Side-chain swaps in a minibinder for a pyridoxamine 5'-phosphate oxidase family protein

The target is a pyridoxamine 5'-phosphate oxidase family protein from Gammaproteobacteria.

Target sequence: MIDKAQRLQDRIGPEIQAFRHSCLSLQLASLDADDFPHASYAPFIYQNLCYYILISDIAIHGQNLQRNPNVGLMLLEDEADTKDIFARRRLTYTAKAERVERDSDTWQHITQLMQQRAGATCNTLCELQDFKLYCLRPITGRYVKGFGKAFVIDADERPGVTALNEGHVSSLKSGRRTG

Starting binder sequence: FKINFDKFPPSTQRFLRRVAKKIEKSLKSSGKKLSEEDLEKYLQLYQKLFEKFHDGAPLISFVFDN

Backbone model:
Amino acid sequence: MIDKAQRLQDRIGPEIQAFRHSCLSLQLASLDADDFPHASYAPFIYQNLCYYILISDIAIHGQNLQRNPNVGLMLLEDEADTKDIFARRRLTYTAKAERVERDSDTWQHITQLMQQRAGATCNTLCELQDFKLYCLRPITGRYVKGFGKAFVIDADERPGVTALNEGHVSSLKSGRRTG
Amino acid sequence: FKINFDKFPPSTQRFLRRVAKKIEKSLKSSGKKLSEEDLEKYLQLYQKLFEKFHDGAPLISFVFDN
């Protein structure tokens, strides 16, 4: 059990890291005032086990995060790179949003990284007082790399003891020892 | 809002009218209020953004269509 889990982590950890590095933006799910889901996107920086986004207070997703910090995020491979549309590579997390104070050490460091990754527009956005930096702190995630290849992962991107087998979900790999 | 747009550079005025309208719509849907003075400060920042970033159209979409 532990040996399988460690070998799984050793294999998929680097894959998750490489996949995340290939993504410049994340897709975001937030809750509006009526608790309906709202879909949006934002460029991000991954650092310190956190997804950082810079978004405006007057945007819909910015309004949503001010009221409710509970979000979903997804990194999704481009359709042009997808061999089978039913098996797109993706990483999802449930997460909580936390405001990062403007001009803090973290704010300055992350916005510098975001400029380097996403371009000079980031500097202009940082001058706008309505743009706030949020840390989206992961809680529970799922990594899918193909049909039947899905993994439940924790906030540290460590896979749980249950792994989805090729083709279909294996619901009992860790549970075979429990009643 | 009663904003004097004539005080802004003429080339930016159409853009800034659109920004003001979108801010008002966003605040109305969220229930938040913004003073006319604070709105004018936002418009001054967006005016400088428009001048720095070419025409501002991609930025307005990122702000207001998310």
């Amino acid at each position: 059990m532990i040996d399988k889990a460690q070998r799984l982590q050793d294999r998929i950890g680097p894959e998750i890291q490489a996949f995340r590095h290939s993504c410049l933006s994340l897709q975001l799910a937030s809750l509006d005032a009526d608790d309906f889901p709202h879909a949006s996107y934002a460029p991000f920086i991954y650092q310190n086990l956190c997804y950082y986004i810079l978004i405006s207070d007057i945007a819909i997703h910015g309004q949503n995060l001010q009221r409710n910090p509970n979000v979903g995020l997804m990194l999704l491979e481009d359709e042009a790179d997808t061999k089978d549309i039913f098996a797109r590579r993706r990483l999802t997390y449930t997460a909580k949003a936390e405001r990062v104070e403007r001009d803090s050490d973290t704010w300055q460091h992350i916005t510098q990284l975001m400029q380097q990754r996403a371009g000079a527009t980031c500097n202009t956005l940082c001058e706008l007082q309505d743009f706030k930096l949020y840390c989206l702190r992961p809680i529970t995630g799922r990594y899918v790399k193909g049909f039947g290849k899905a993994f439940v992962i924790d906030a540290d991107e460590r896979p749980g003891v249950t792994a989805l087998n090729e083709g279909h979900v294996s619901s009992l790999k860790s549970g075979r020892r429990t009643g | 809002f009663k904003i004097n747009f004539d005080k802004f550079p003429p080339s930016t005025q159409r853009f800034l009218r659109r920004v003001a309208k979108k801010i008002e719509k966003s605040l109305k849907s969220s229930g938040k209020k913004l003073s006319e003075e604070d709105l004018e400060k936002y418009l001054q920042l967006y005016q400088k953004l428009f001048e720095k970033f070419h025409d501002g159209a991609p930025l307005i979409s990122f702000v207001f269509d998310n």

All structures and binding effects described here come from computation, not measurement.

The first round makes the swap S30Q in the binder's first helix. The starting design has no reliable placement on the target, so no contacts can be assigned to S30. In the prediction, the S30Q mutant looks like an improvement, and it becomes the working design. Q30 lightly touches target D57 and Q66, probably because its longer side chain brings an amide within reach of these polar residues.

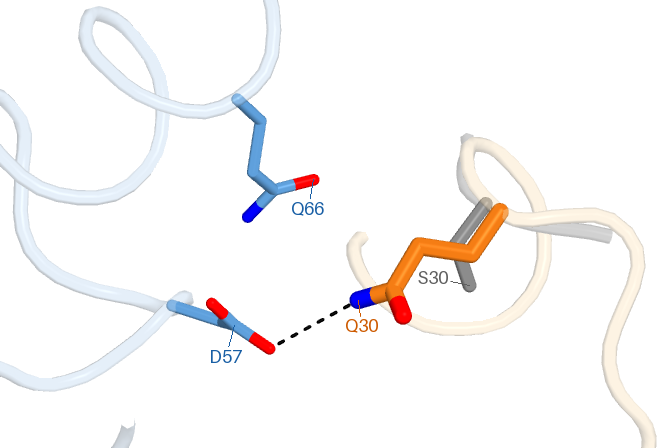
S30Q near target D57 and Q66, with the old binder laid onto the new pose, the old side chain in gray, the new in orange and target residues in blue. Throughout, dashed lines are the polar contacts of just the one model drawn; a bond that most other predictions lack is treated as absent in the text.

Round two tries F62L in the third helix, where the binder's phenylalanine rests against target Y41, P43 and F131. On this prediction, F62L would make binding weaker, and it is dropped. The variant has no dependable pose. Leucine is hydrophobic too, but likely lacks the broad, flat face that suits this aromatic patch.

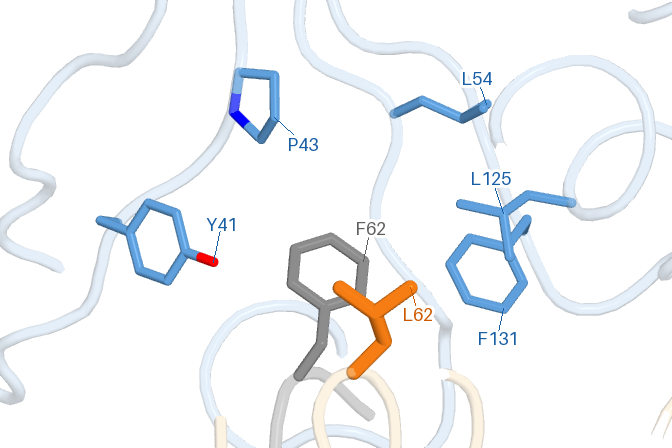
F62L beside target Y41, P43 and F131.

Round three makes K52R in the second helix, at a lysine that grazes target A120 and T121. Given K52R, the variant is expected to bind about as well as the working design, which stays unchanged. R52 holds no lasting contact. Elsewhere, binder Y42 gains packing and a hydrogen bond with target D130, while binder F64 leaves target I58. Exchanging one positive side chain for another seems to matter little at this margin.

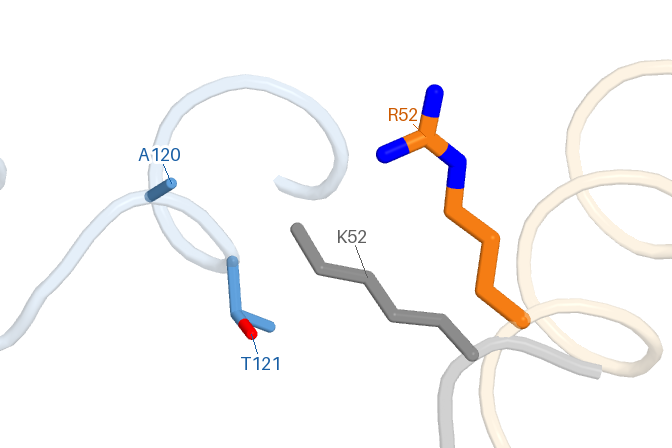
K52R beside target A120 and T121.

Round four combines S26N/F62S/N66S. Binder S26, in the first helix, brushes target D57, I58 and Q66, and F62 sits on the aromatic patch. The binder's C-terminal N66 packs against target S40, Y41 and H61, and its backbone hydrogen-bonds to H38 and H61. The triple mutant looks like a step backward in predicted binding and is set aside. It has no reliable pose. Losing the F62 ring is a plausible cause, given round two, but the three effects cannot be separated.

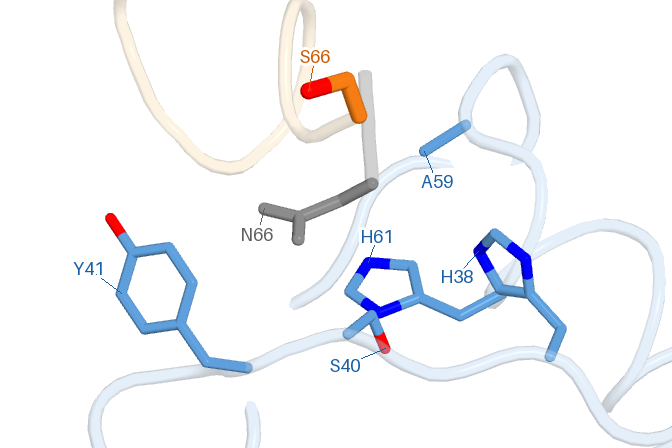
N66S, with the variant laid onto the earlier pose, near target H38, S40, Y41 and H61.

Round five tests V63S in the third helix, where the binder's valine packs against target I58. The model indicates that V63S would weaken binding, so valine stays. No trustworthy pose emerges, plausibly because a small hydroxyl is a poor partner for the hydrocarbon side chain of isoleucine.

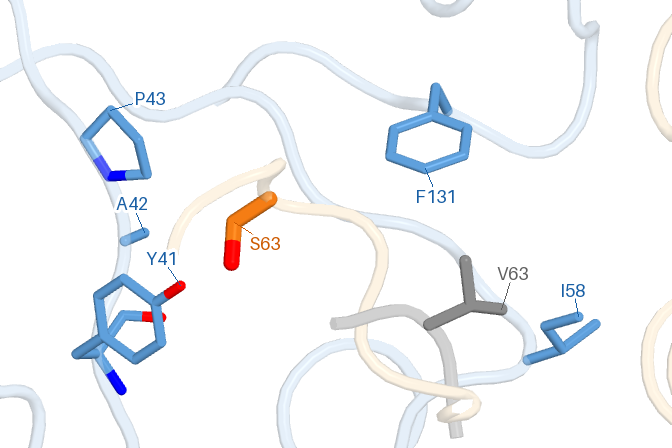
V63S, with the variant laid onto the earlier pose, near target I58, Y41 and F131.

Round six makes Y46Q in the second helix. The binder's tyrosine lies against target L128 and D130 and hydrogen-bonds to D130. With Y46Q, the variant is expected to fall far short of the working design in binding and is discarded. Its placement is uncertain. Glutamine can form hydrogen bonds, but probably cannot replace a rigid ring that covers a leucine while presenting a hydroxyl to an aspartate.

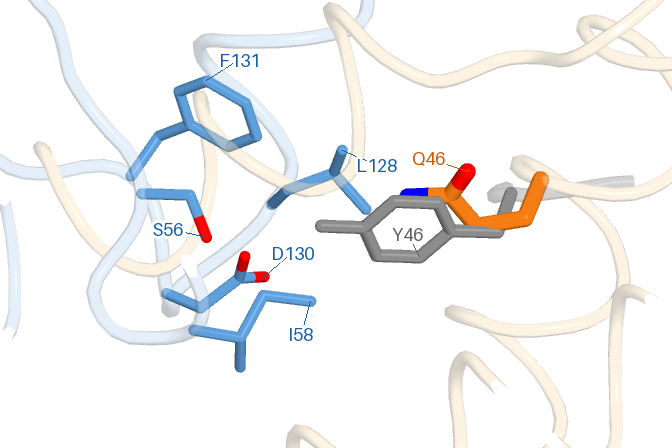
Y46Q, with the variant laid onto the earlier pose, near target L128, D130 and F131.

Round seven combines E36D/F53A/L59F. Binder F53, in a loop, packs against target T121, while E36 in the second helix and L59 in the third have no persistent contacts. As modelled, this mutant looks about even with the working design and is not kept. None of the new residues holds a contact, and binder F64 leaves target I58. The contact between F53 and T121 appears dispensable, unless another swap offsets its loss.

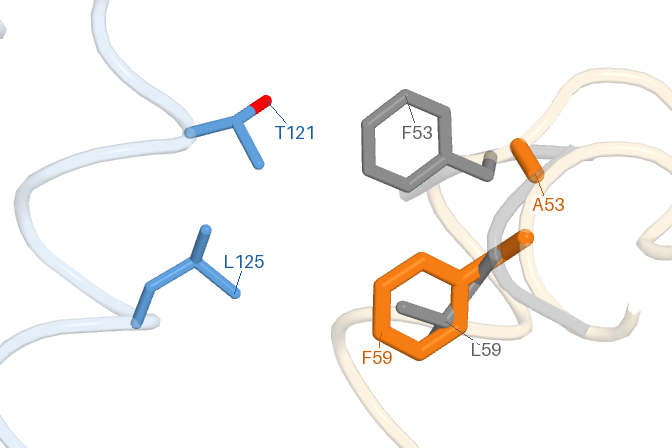
F53A and L59F beside target T121 and L125.

Round eight tries L45H in the second helix, where the binder's leucine packs against target E127 and L128. On this prediction, L45H would loosen binding, and it is rejected. The variant cannot be placed with confidence. A polar imidazole probably fits less well than leucine against L128 and the hydrocarbon stem of E127.

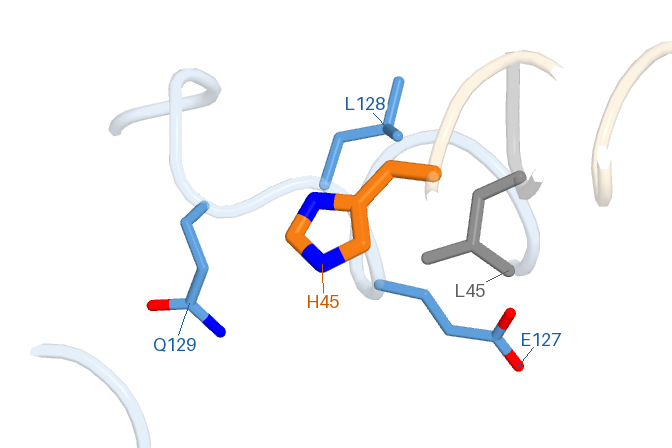
L45H beside target E127, L128 and Q129.

Round nine makes F64Y in the third helix, at a binder ring that rests on target I58. Given F64Y, binding is expected to fall below that of the working design, so phenylalanine remains. The variant lacks a reliable pose. The added hydroxyl may be awkward to accommodate, but the contacts leave the result unclear, since F64 loses touch with I58 at no evident cost in rounds three and seven.

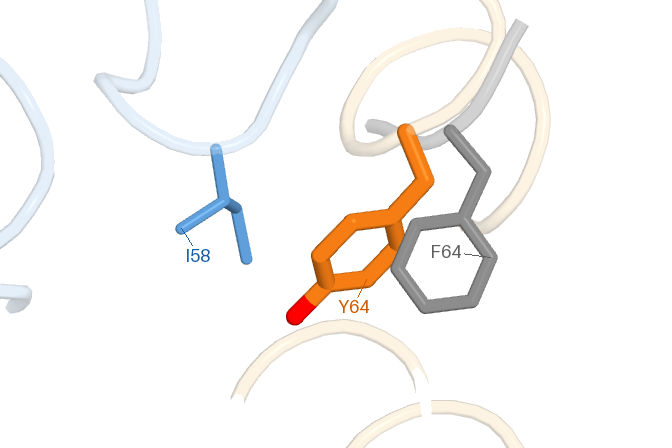
F64Y beside target I58.

Round ten tests Y42N in the second helix, where the binder's tyrosine packs against target L128 and Q129. The Y42N mutant looks like a large improvement in predicted binding and becomes the working design. N42 still packs against L128 and now hydrogen-bonds to D130 and the backbone of Q129. Its short amide seems well matched to this target loop, and may let the binder settle closer. Binder L45 gains packing on target T124, and binder N66 gains a backbone hydrogen bond with target I60, although binder K32 now lies near the like-charged target R99.

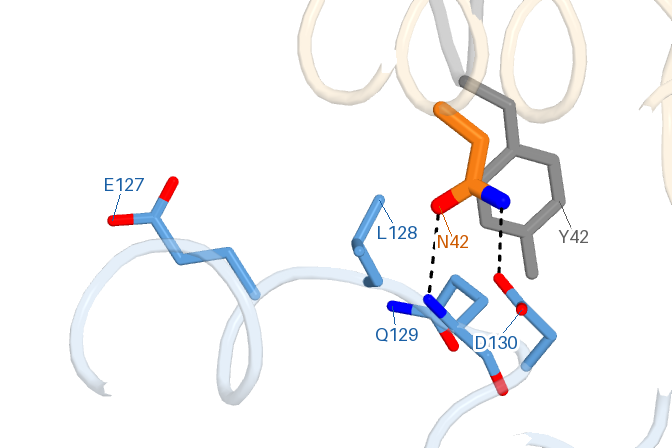
Y42N beside target L128, Q129 and D130.

Round eleven combines I23A/K32E/D65N. Binder I23, in the first helix, skims target I58 and D130. Of the two loop residues, K32 lies near target R99 and D65 has no stable contact. On this prediction, the swaps would make binding much weaker, and they are dropped. A23 only grazes I58, N65 makes no lasting contact, and E32 sits near target D57, exchanging one like-charge pairing for another. The contacts just gained by L45 and N66 disappear. Repulsion and lost bulk may both contribute, but neither is isolated.

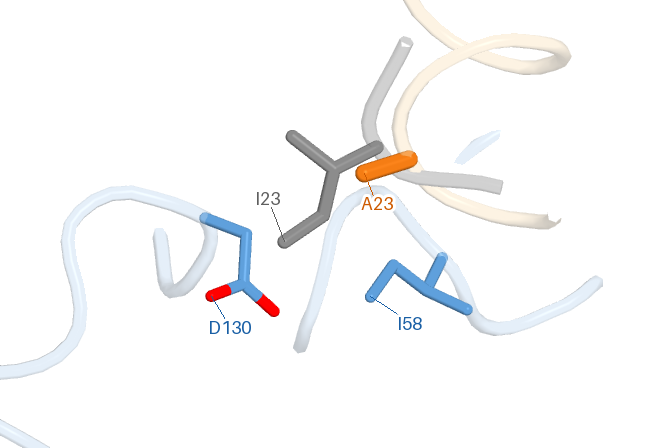
I23A beside target I58 and D130.

Round twelve makes D65Y in the binder's tail, where the aspartate has no steady partner on the target. With D65Y, the variant is expected to roughly equal the working design in binding and is not carried forward. Y65 only brushes target I60, apparently burying too little surface to matter.

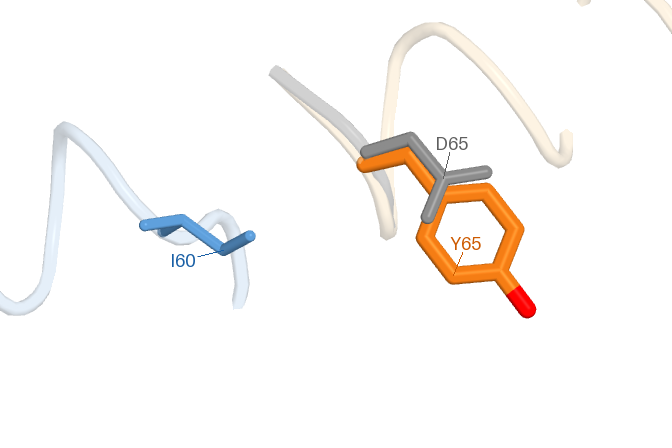
D65Y beside target I60.

Round thirteen tries L49A in the second helix, where the binder's leucine packs against target T124. In the model, the L49A mutant looks like a step backward, and leucine is retained. A49 hardly reaches T124, and the interface shifts. Binder I23, S26 and F53 gain contacts, but Q30 loses a hydrogen bond to target D57, while N42 and L45 lose their packing on target L128 and T124, respectively. Leucine's bulk likely helps seat the whole helix.

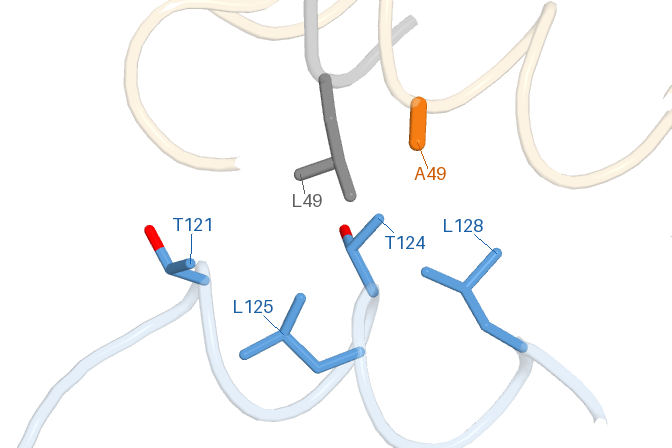
L49A beside target T121, T124, L125 and L128.

Round fourteen tests N42G, at the binder asparagine that packs against target L128 and hydrogen-bonds to Q129 and D130. The calculation suggests that N42G would make binding weaker, so asparagine stays. G42 keeps only a faint touch on L128, and both hydrogen bonds are gone. The gain in round ten therefore probably owes something to the amide itself, beyond removal of a bulky ring. Glycine may also destabilize the helix.

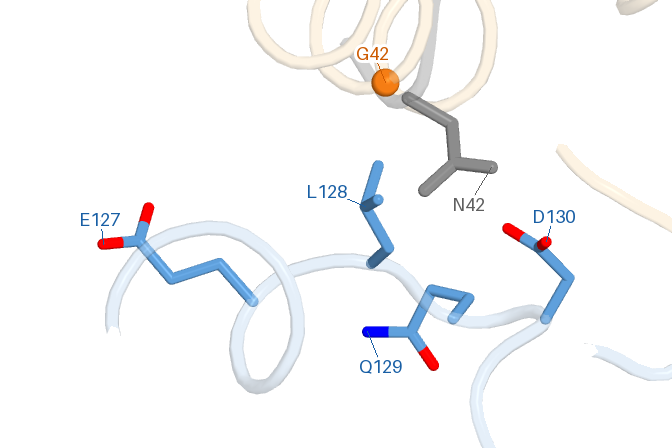
N42G beside target L128, Q129 and D130.

Round fifteen makes F62I, at the binder ring now packed against target Y41 and F131. Given F62I, the variant is expected to bind less well than the working design and is set aside. I62 keeps F131 but loses Y41. Binder N66 also loses its packing and hydrogen bond with Y41, and L45 leaves target T124. As with leucine, an aliphatic side chain seems unable to span both aromatic partners.

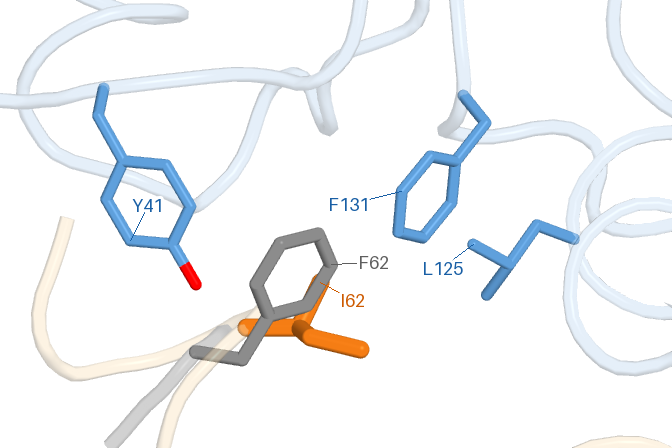
F62I beside target Y41, L125 and F131.

Round sixteen tries S26A, at the binder serine that lightly touches target D57, I58 and Q66. The S26A mutant looks like a draw in predicted binding, and serine remains. A26 packs against D57, while binder N66 loses its backbone hydrogen bond with target I60. The serine hydroxyl appears to contribute little.

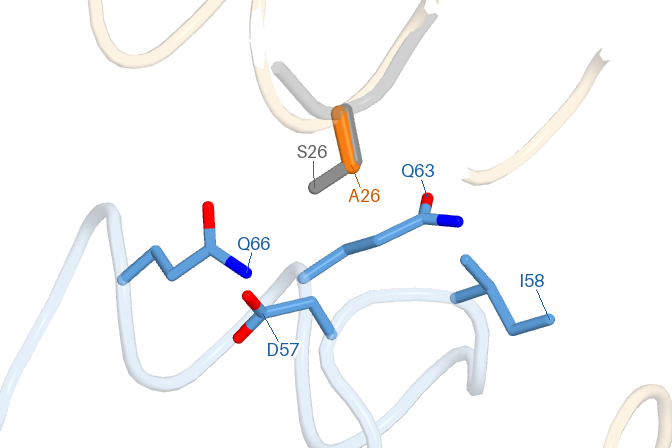
S26A beside target D57, I58, Q63 and Q66.

Round seventeen combines S26T/L59F/I60A. Binder S26 has only its glancing contacts with target D57, I58 and Q66, and binder L59 and I60, in the third helix, have no steady ones. On this prediction, the swaps would make binding stronger, and all three enter the working design. T26 packs against D57 and hydrogen-bonds to target Q63, F59 packs against target L125, and A60 makes no lasting contact. Binder Q30 and F53 lose packing on target Q66 and T121, respectively. Threonine's pairing of methyl and hydroxyl may help, as may the larger hydrophobic surface at 59. No swap can take sole credit, and F59 finds no partner in round seven.

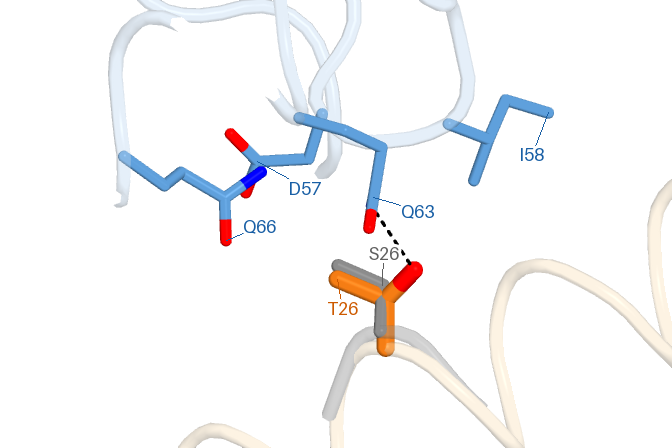
S26T beside target D57, I58, Q63 and Q66.

Round eighteen combines L34G/Y46W/N66L. Binder L34, in a loop, grazes target Q129, and Y46 packs against target L128 and D130, hydrogen-bonding to the latter. Binder N66 packs against target S40, Y41 and H61 and hydrogen-bonds to the backbones of the last two. With these swaps, the variant is expected to fall far short of the working design in binding and is discarded. It has no dependable pose. Tryptophan lacks tyrosine's hydroxyl, leucine lacks asparagine's amide and glycine loosens the loop, so any of them could be responsible.

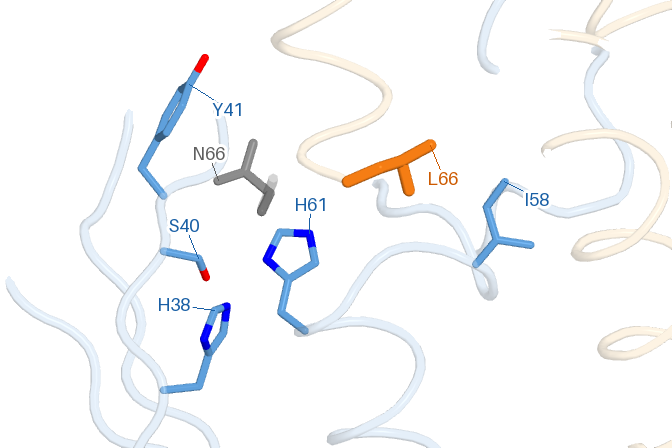
N66L, with the variant laid onto the earlier pose, near target H38, S40, Y41 and H61.

The best design overall is that of round seventeen, carrying S26T/S30Q/Y42N/L59F/I60A. It has a confidently modelled interface and is predicted to bind far better than the start.

Final binder sequence: FKINFDKFPPSTQRFLRRVAKKIEKTLKSQGKKLSEEDLEKNLQLYQKLFEKFHDGAPFASFVFDN

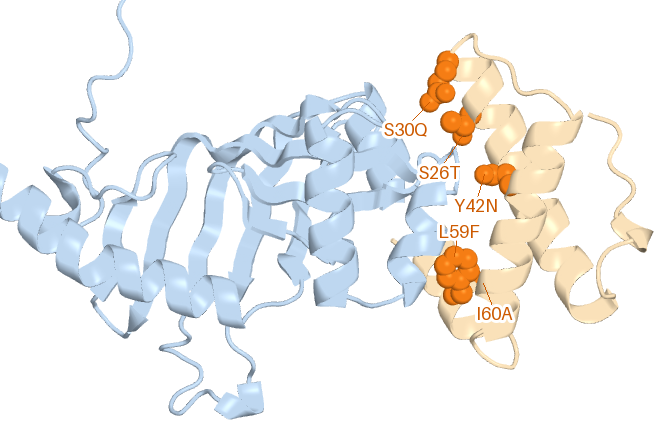
The final complex, with the target in pale blue, the binder in pale orange and side chains that differ from the start as orange spheres.

Against this target, the predictions favor hydrophobic packing bordered by well-placed hydrogen bonds. The target stretch from T124 to D130 is best met by the binder's second helix, with leucines at 45 and 49, tyrosine at 46 reaching D130, and asparagine at 42 bonding to D130 and the Q129 backbone. Target Y41 and F131 favor phenylalanine at binder position 62. Target I58 takes nonpolar packing from binder V63, with V19 and K22 alongside.

The polar patch of target D57, Q63 and Q66 suits neutral hydrogen-bonding side chains, namely binder Q30 and T26. Binder F59 covers target L125, and binder N66 lies against target S40, Y41 and H61, though the evidence for T26, F59 and N66 comes only from combined swaps. Binder positions 52 and 65 tolerate the single swaps tried there.

The predictions disfavor polar replacements at binder positions 45 and 63, loss of the ring at 46 or 62, trimming 42 to glycine or 49 to alanine, and adding a hydroxyl at 64. Size alone is a poor guide, since the largest predicted gain comes from replacing a tyrosine with a smaller amide that meets the target's hydrogen-bonding groups.